# A nanobody against putative ripening-related protein 6

The surface that this nanobody covers on putative ripening-related protein 6 from Cryptomeria japonica is made mostly of loops, with a few strand residues alongside. It offers aromatic rings for packing, several histidines and charged side chains, and backbone groups available for hydrogen bonds.

Target sequence: MMMTMCTSASERRGRLTVNSFEKGGDGGGPSACDGHFHSNKEHWVALPPPTFHHNSNCFRKVKISARGKSTVATVIDECAKPCKDDIVDASESVWKALGVHPGSNDFGLMPITWHFIS

Starting nanobody: QVQLQESGGGLVQAGGSLRLSCAASGSTSNIIAMGWYRQAPGKEREFVATITSEGLPVYADSVKGRFTISRDNAKNTVYLQMNSLKPEDTAVYYCAVLRGPSDRGGQPDTYWGQGTQVTVSS

Residues are numbered sequentially along each chain, rather than by an antibody scheme. All structures and outcomes are computed, and none is measured in the laboratory.

In the starting complex, the target's F59 is surrounded by the binder's A33, Y37, T50, L98 and T110. The binder's CDR1 and CDR2 loops meet the target between C33 and H38, while CDR3 covers target E42, H43 and W44 and forms a salt bridge to K61. Framework residues Y37 and F47 lie against the target's C58 and N55, respectively.

Each mutant is built from and compared with the parent sequence, the best design so far. Its substitutions are carried forward only if it outperforms that parent.

## CDR2 and the loop around target H36

The first mutant, E54Y with L56I, is predicted to impair binding severely. In the parent, the binder's E54 only grazes target H36, and L56 only grazes target G35. The mutant cannot be placed on the target with confidence, so it has no new contacts to interpret. A bulky tyrosine may fit poorly here, but such light contacts do not explain so large a loss.

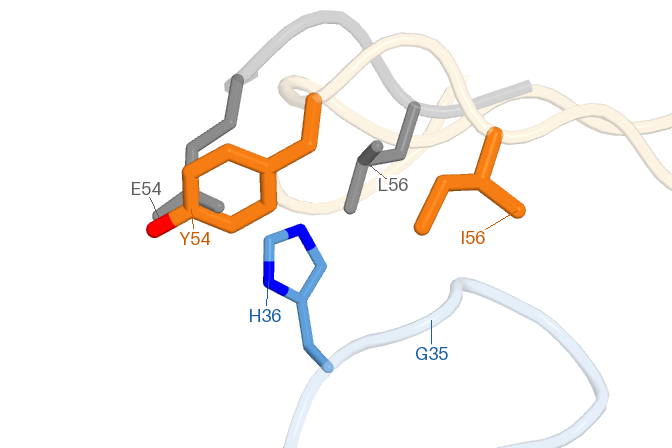
E54Y and L56I beside target G35 and H36, with old side chains in gray, new ones in orange and target residues in blue. Dashes in these pictures mark polar contacts in a single prediction; the text follows the consensus of the predictions, so the two can differ.

With T52S and V58H, predicted affinity is much lower. The binder's T52 rests against target D34 and H36, while V58 brushes target A32, C33 and N55. Serine removes a methyl group, and histidine puts a polar ring in place of a small hydrophobic side chain. Either could disturb the fit, and no reliable complex emerges to tell them apart.

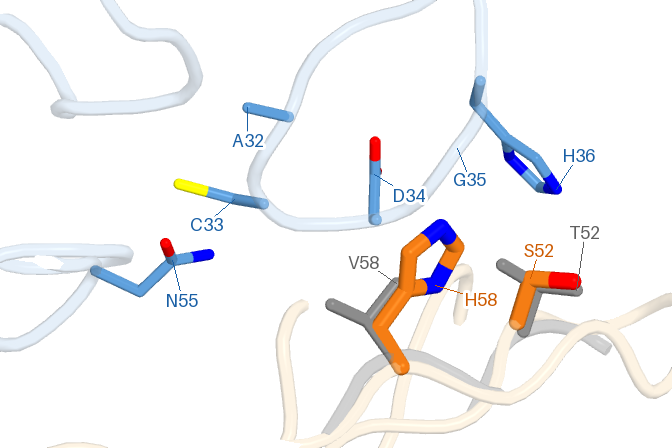
V58H and T52S laid onto the parent's pose, near target A32 to H36 and N55.

Combining E54S with P108M gives a far poorer predicted binder. The binder's P108, in CDR3, sits against target E42 and W44, whereas E54 makes only its marginal contact. The mutant's position is uncertain. Proline may both shape CDR3 and supply a compact surface for the tryptophan, although E54S could share the blame.

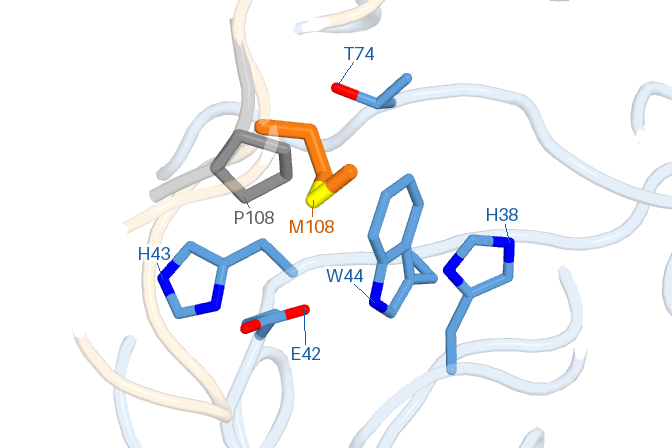
P108M superimposed on the parent's pose, with target E42, H43 and W44.

T50I together with L98Y sharply lowers predicted affinity. In the parent, T50 hydrogen bonds to the backbone of target C33 and touches F59, and the binder's L98 lies against target W44 and F59. Isoleucine has no hydroxyl to offer, and tyrosine may crowd the two aromatic rings. Both explanations are inferences, since the mutant has no dependable binding geometry.

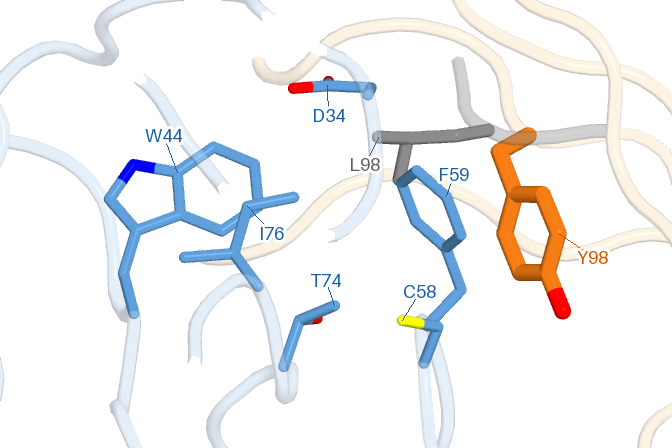
L98Y among target W44, F59, T74 and I76.

The pair L56I and V58I is predicted to improve binding, and this mutant becomes the parent sequence. The binder's I56 has no stable target contact, while I58 keeps valine's light contacts and adds one with target D34. In the framework, Y37 shifts its packing from target C58 to S56, and the binder's F47 gains a backbone hydrogen bond to that serine.

A small adjustment in how the nanobody sits may explain the gain, though neither substitution can be credited alone. Since L56I is tolerated here, E54Y becomes the likelier cause of the first mutant's loss.

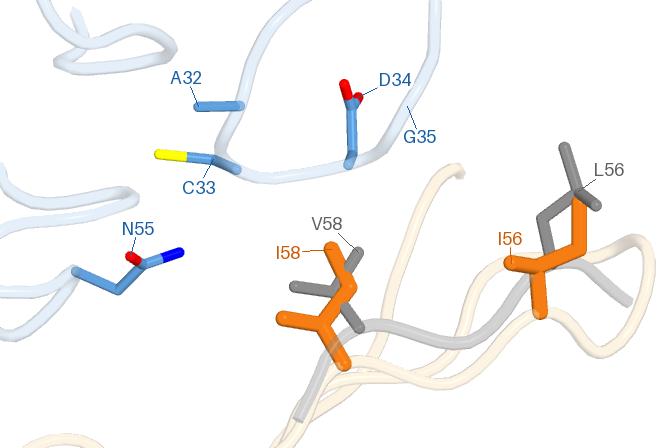
V58I and L56I beside target A32 to G35 and N55.

Adding T52N and S53R yields a better predicted binder, and both are carried forward. Where threonine only packs against target D34 and H36, asparagine hydrogen bonds to the D34 backbone and still meets H36. The binder's R53, like the serine before it, hardly reaches that histidine. An amide suits exposed loop backbone, so the new bond is a plausible source of the gain, although it is not tested separately.

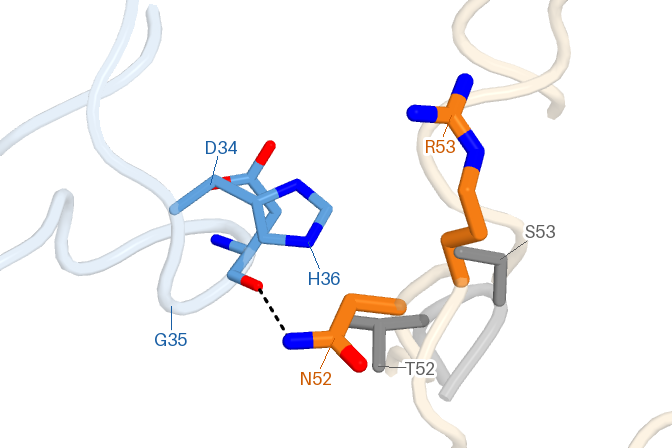
T52N and S53R with target D34, G35 and H36.

## The aromatic patch and its polar rim

The mutant carrying I32S and L98I has much lower predicted affinity. The parent's I32 covers target H38, and its L98 spans target W44 and F59. Serine offers little hydrophobic surface, and isoleucine branches closer to the backbone than leucine. With no trustworthy model of the complex, lost cover and altered shape both remain possible causes.

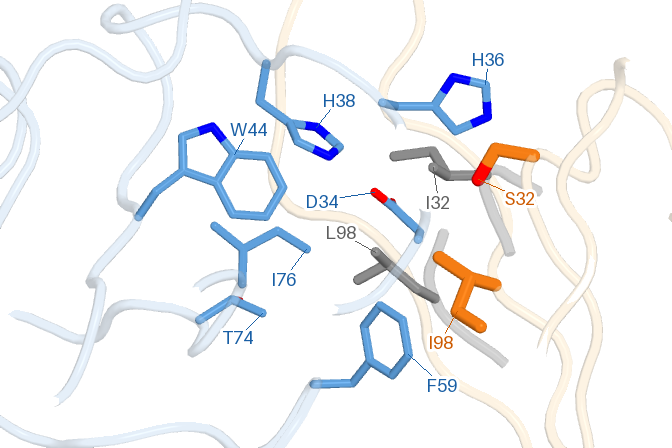
L98I and I32S with target H36, H38, W44 and F59.

N52R with Q107N is predicted to impair binding greatly. Both positions hydrogen bond to target backbone in the parent, N52 at target D34 and Q107 at target H43. Arginine is much longer than asparagine, and Q107N shortens the side chain by one carbon. Either bond could fall out of register, but the mutant's placement is too uncertain to show this.

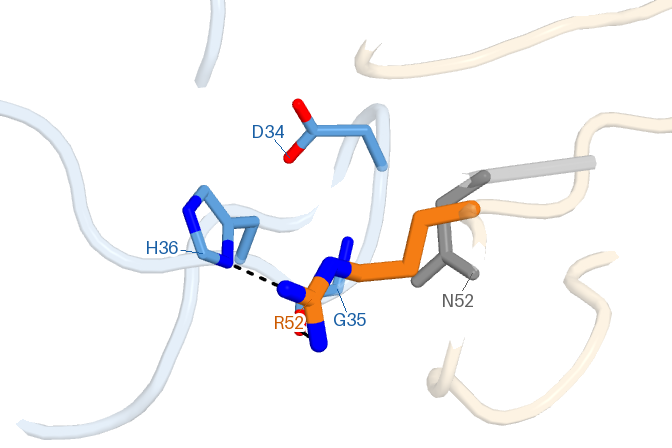
N52R next to target D34, G35 and H36.

Introducing two arginines, A33R and D109R, makes a far poorer predicted binder. The binder's small A33 fits against target F59, and its D109 forms the salt bridge with target K61. No convincing complex is found. Arginine probably overfills the first site, and at the second it would replace an attraction with two neighbouring positive charges.

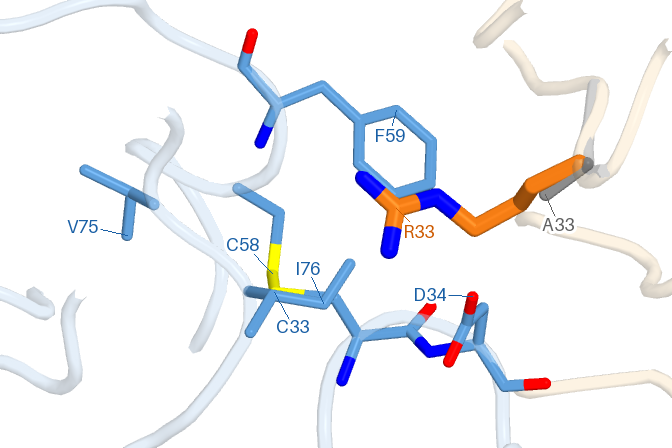
A33R laid onto the parent's pose, near target C33, D34, F59 and I76.

Predicted affinity falls steeply with E54G and L98N. In the current parent sequence, E54 hydrogen bonds to target H36, and glycine has no side chain for that role. Asparagine at binder position 98 is close to leucine in size, but its polar amide is likely a poor partner for target W44 and F59. The mutant lacks a well-defined binding mode.

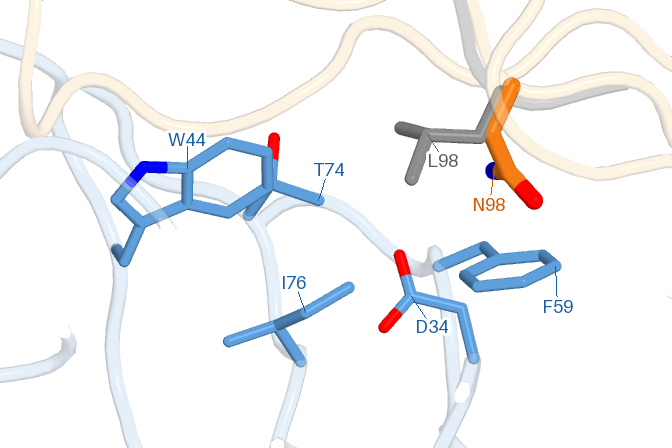
L98N overlaid on the parent's pose, with target W44, F59, T74 and I76.

I32P paired with Q107D is predicted to weaken binding by a wide margin. The binder's P32 only skims target D34, H36 and H38, whereas isoleucine packs against H38. Its D107 loses glutamine's packing with target E42 and H43 and the hydrogen bond to the H43 backbone. Aspartate may be too short, and may also be repelled by E42. A new contact between binder A33 and target D34 does not compensate.

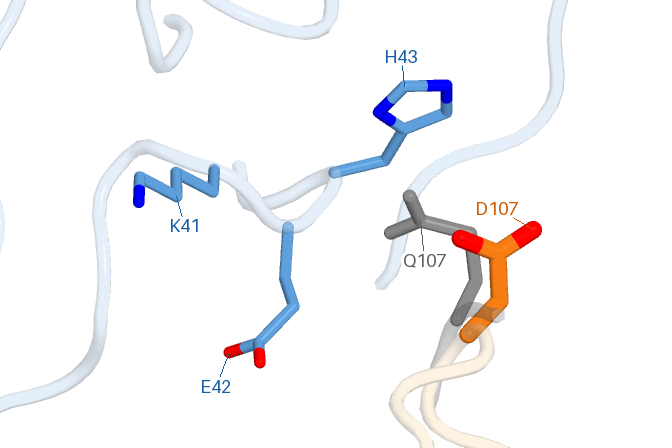
Q107D beside target K41, E42 and H43.

The combination of E54T and A96W is a much poorer predicted binder. Threonine may not reach target H36 as glutamate does. The binder's A96 makes only slight contact with target F59, but that need not mean there is room for tryptophan. Crowding is plausible, though the mutant cannot be positioned reliably.

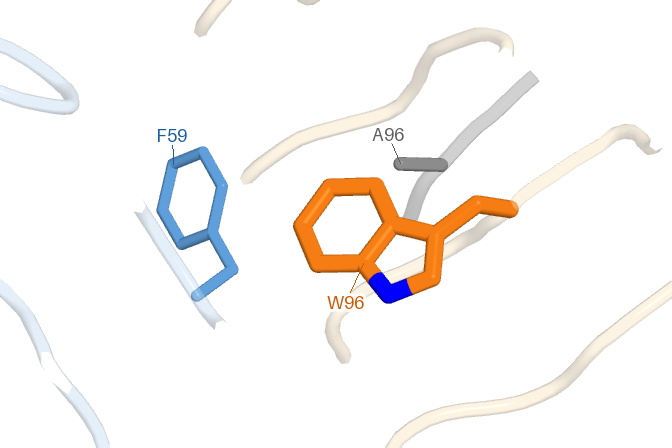
A96W and the target's F59.

## The CDR3 and CDR2 flanks

P108F with T110L strongly impairs predicted binding. The parent's P108 meets target E42 and W44, while its T110 both touches target F59 and hydrogen bonds to that residue's backbone. The mutant has no clear docking geometry. Both replacements are larger and hydrophobic, which suggests that nearby aromatic rings are not reason enough to add nonpolar bulk.

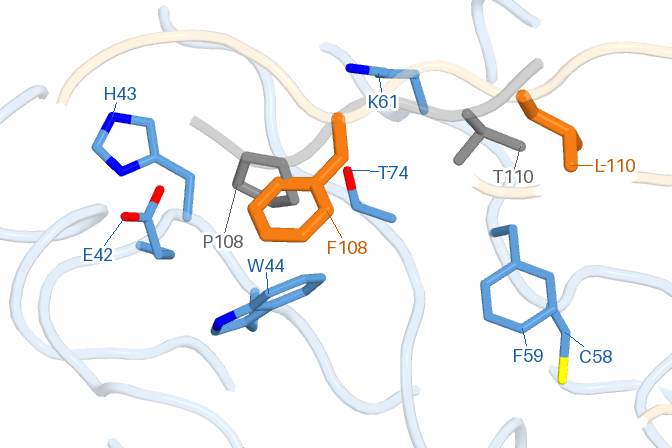
P108F and T110L with target E42, W44, F59 and K61.

For N52H with P108Y, predicted affinity is far lower. Histidine may fail to reproduce asparagine's bond to the backbone of target D34, and tyrosine removes the proline that lies against target W44. The resulting complex is uncertain. Methionine, phenylalanine and tyrosine at binder position 108 all accompany large losses, consistent with a need for proline's compact ring, although each comes with a second substitution.

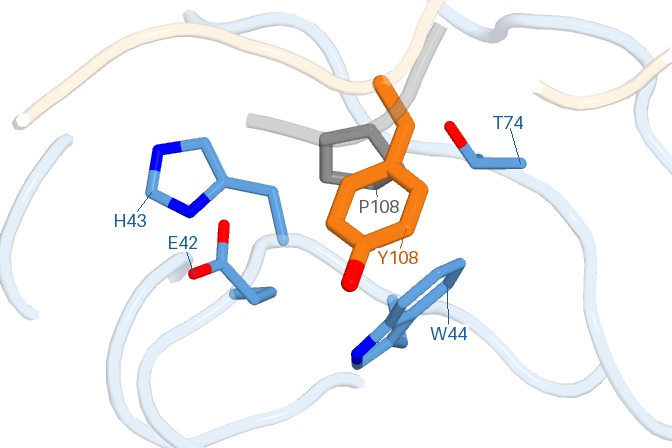
P108Y near target E42, H43, W44 and T74.

R53I and I58L together give a poorer predicted binder. Binder position 53 stays in marginal contact with target H36. The parent's I58 by now packs against target D34, whereas leucine only brushes A32 and C33. Isoleucine's branching may fit this loop better, but losing the arginine's charge could also matter.

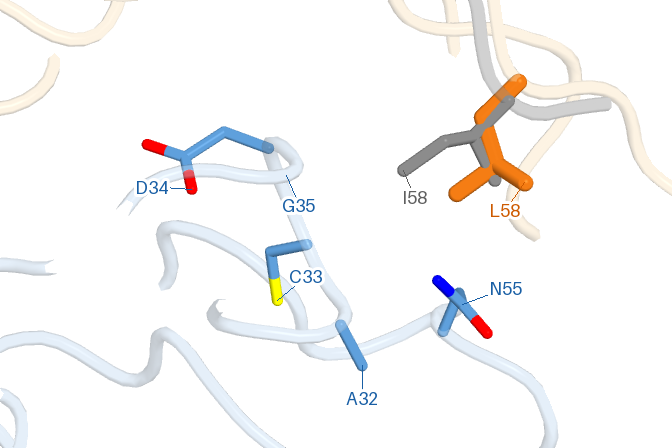
I58L beside target A32 to G35 and N55.

With R104S and T110S, predicted affinity is higher, and the mutant becomes the parent sequence. Neither arginine nor serine at binder position 104 makes a lasting target contact. The binder's S110 retains both the packing with target F59 and the hydrogen bond to its backbone, and framework residue W112 now rests on target F59 and R60. Removing threonine's methyl group may let the tryptophan approach, although an indirect effect of R104S is also possible.

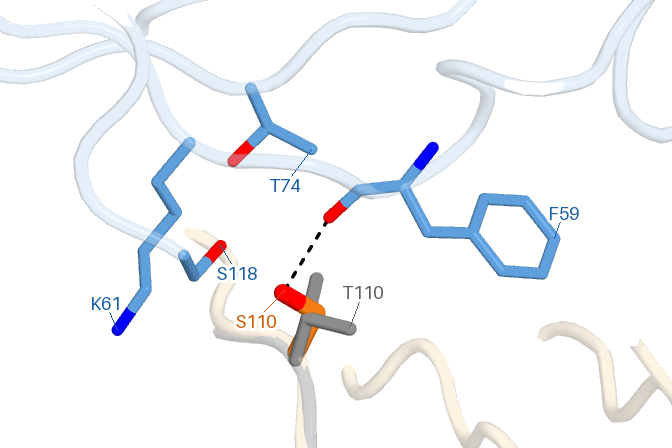
T110S with target F59, K61, T74 and S118.

N52D combined with L98P is predicted to impair binding heavily. Aspartate lacks asparagine's side-chain hydrogen bond donor and brings a negative charge toward target D34. Proline at binder position 98 would reach less far toward target W44 and F59 and could distort CDR3. No credible arrangement is available to separate these effects.

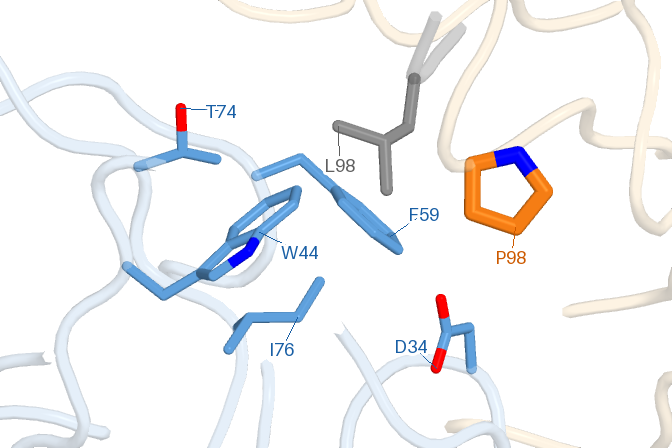
L98P among target W44, F59, T74 and I76.

## The interface as a whole

The best design carries T52N, S53R, L56I, V58I, R104S and T110S. It is a far better predicted binder than the starting nanobody, and its interface is modelled with confidence.

Final sequence: QVQLQESGGGLVQAGGSLRLSCAASGSTSNIIAMGWYRQAPGKEREFVATINREGIPIYADSVKGRFTISRDNAKNTVYLQMNSLKPEDTAVYYCAVLRGPSDSGGQPDSYWGQGTQVTVSS

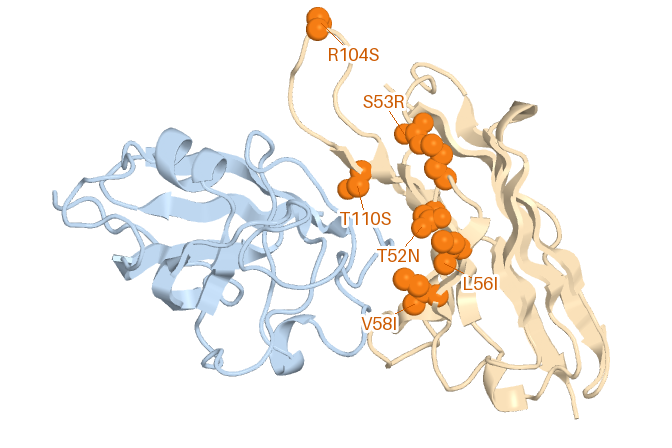
The final complex, with the target in pale blue, the binder in pale orange and side chains that differ from the start as orange spheres.

Because the substitutions come in pairs, preferences at single positions are inferred. The predictions favor a close, largely nonpolar fit around target F59 and W44, supplied by a small alanine at binder position 33, leucine at 98, proline at 108 and tryptophan at 112. Every mutant that replaces the binder's L98, even with isoleucine, fares much worse.

Around this centre, they favor polar side chains of suitable length where the binder hydrogen bonds to target backbone: T50 to target C33, N52 to D34, Q107 to H43 and S110 to F59. The framework's aromatic Y37 and F47 hold the target loop from N55 to C58. At the rim, the binder's acidic E54 and D109 pair with target H36 and K61, and its isoleucines at 32 and 58 cover target H38 and D34.

The predictions disfavor extra bulk around the aromatic patch, shorter side chains at binder position 107, and new like charges facing target D34, E42 or K61. They favor modest changes in shape that preserve the central packing while adding backbone hydrogen bonds or neighbouring contacts.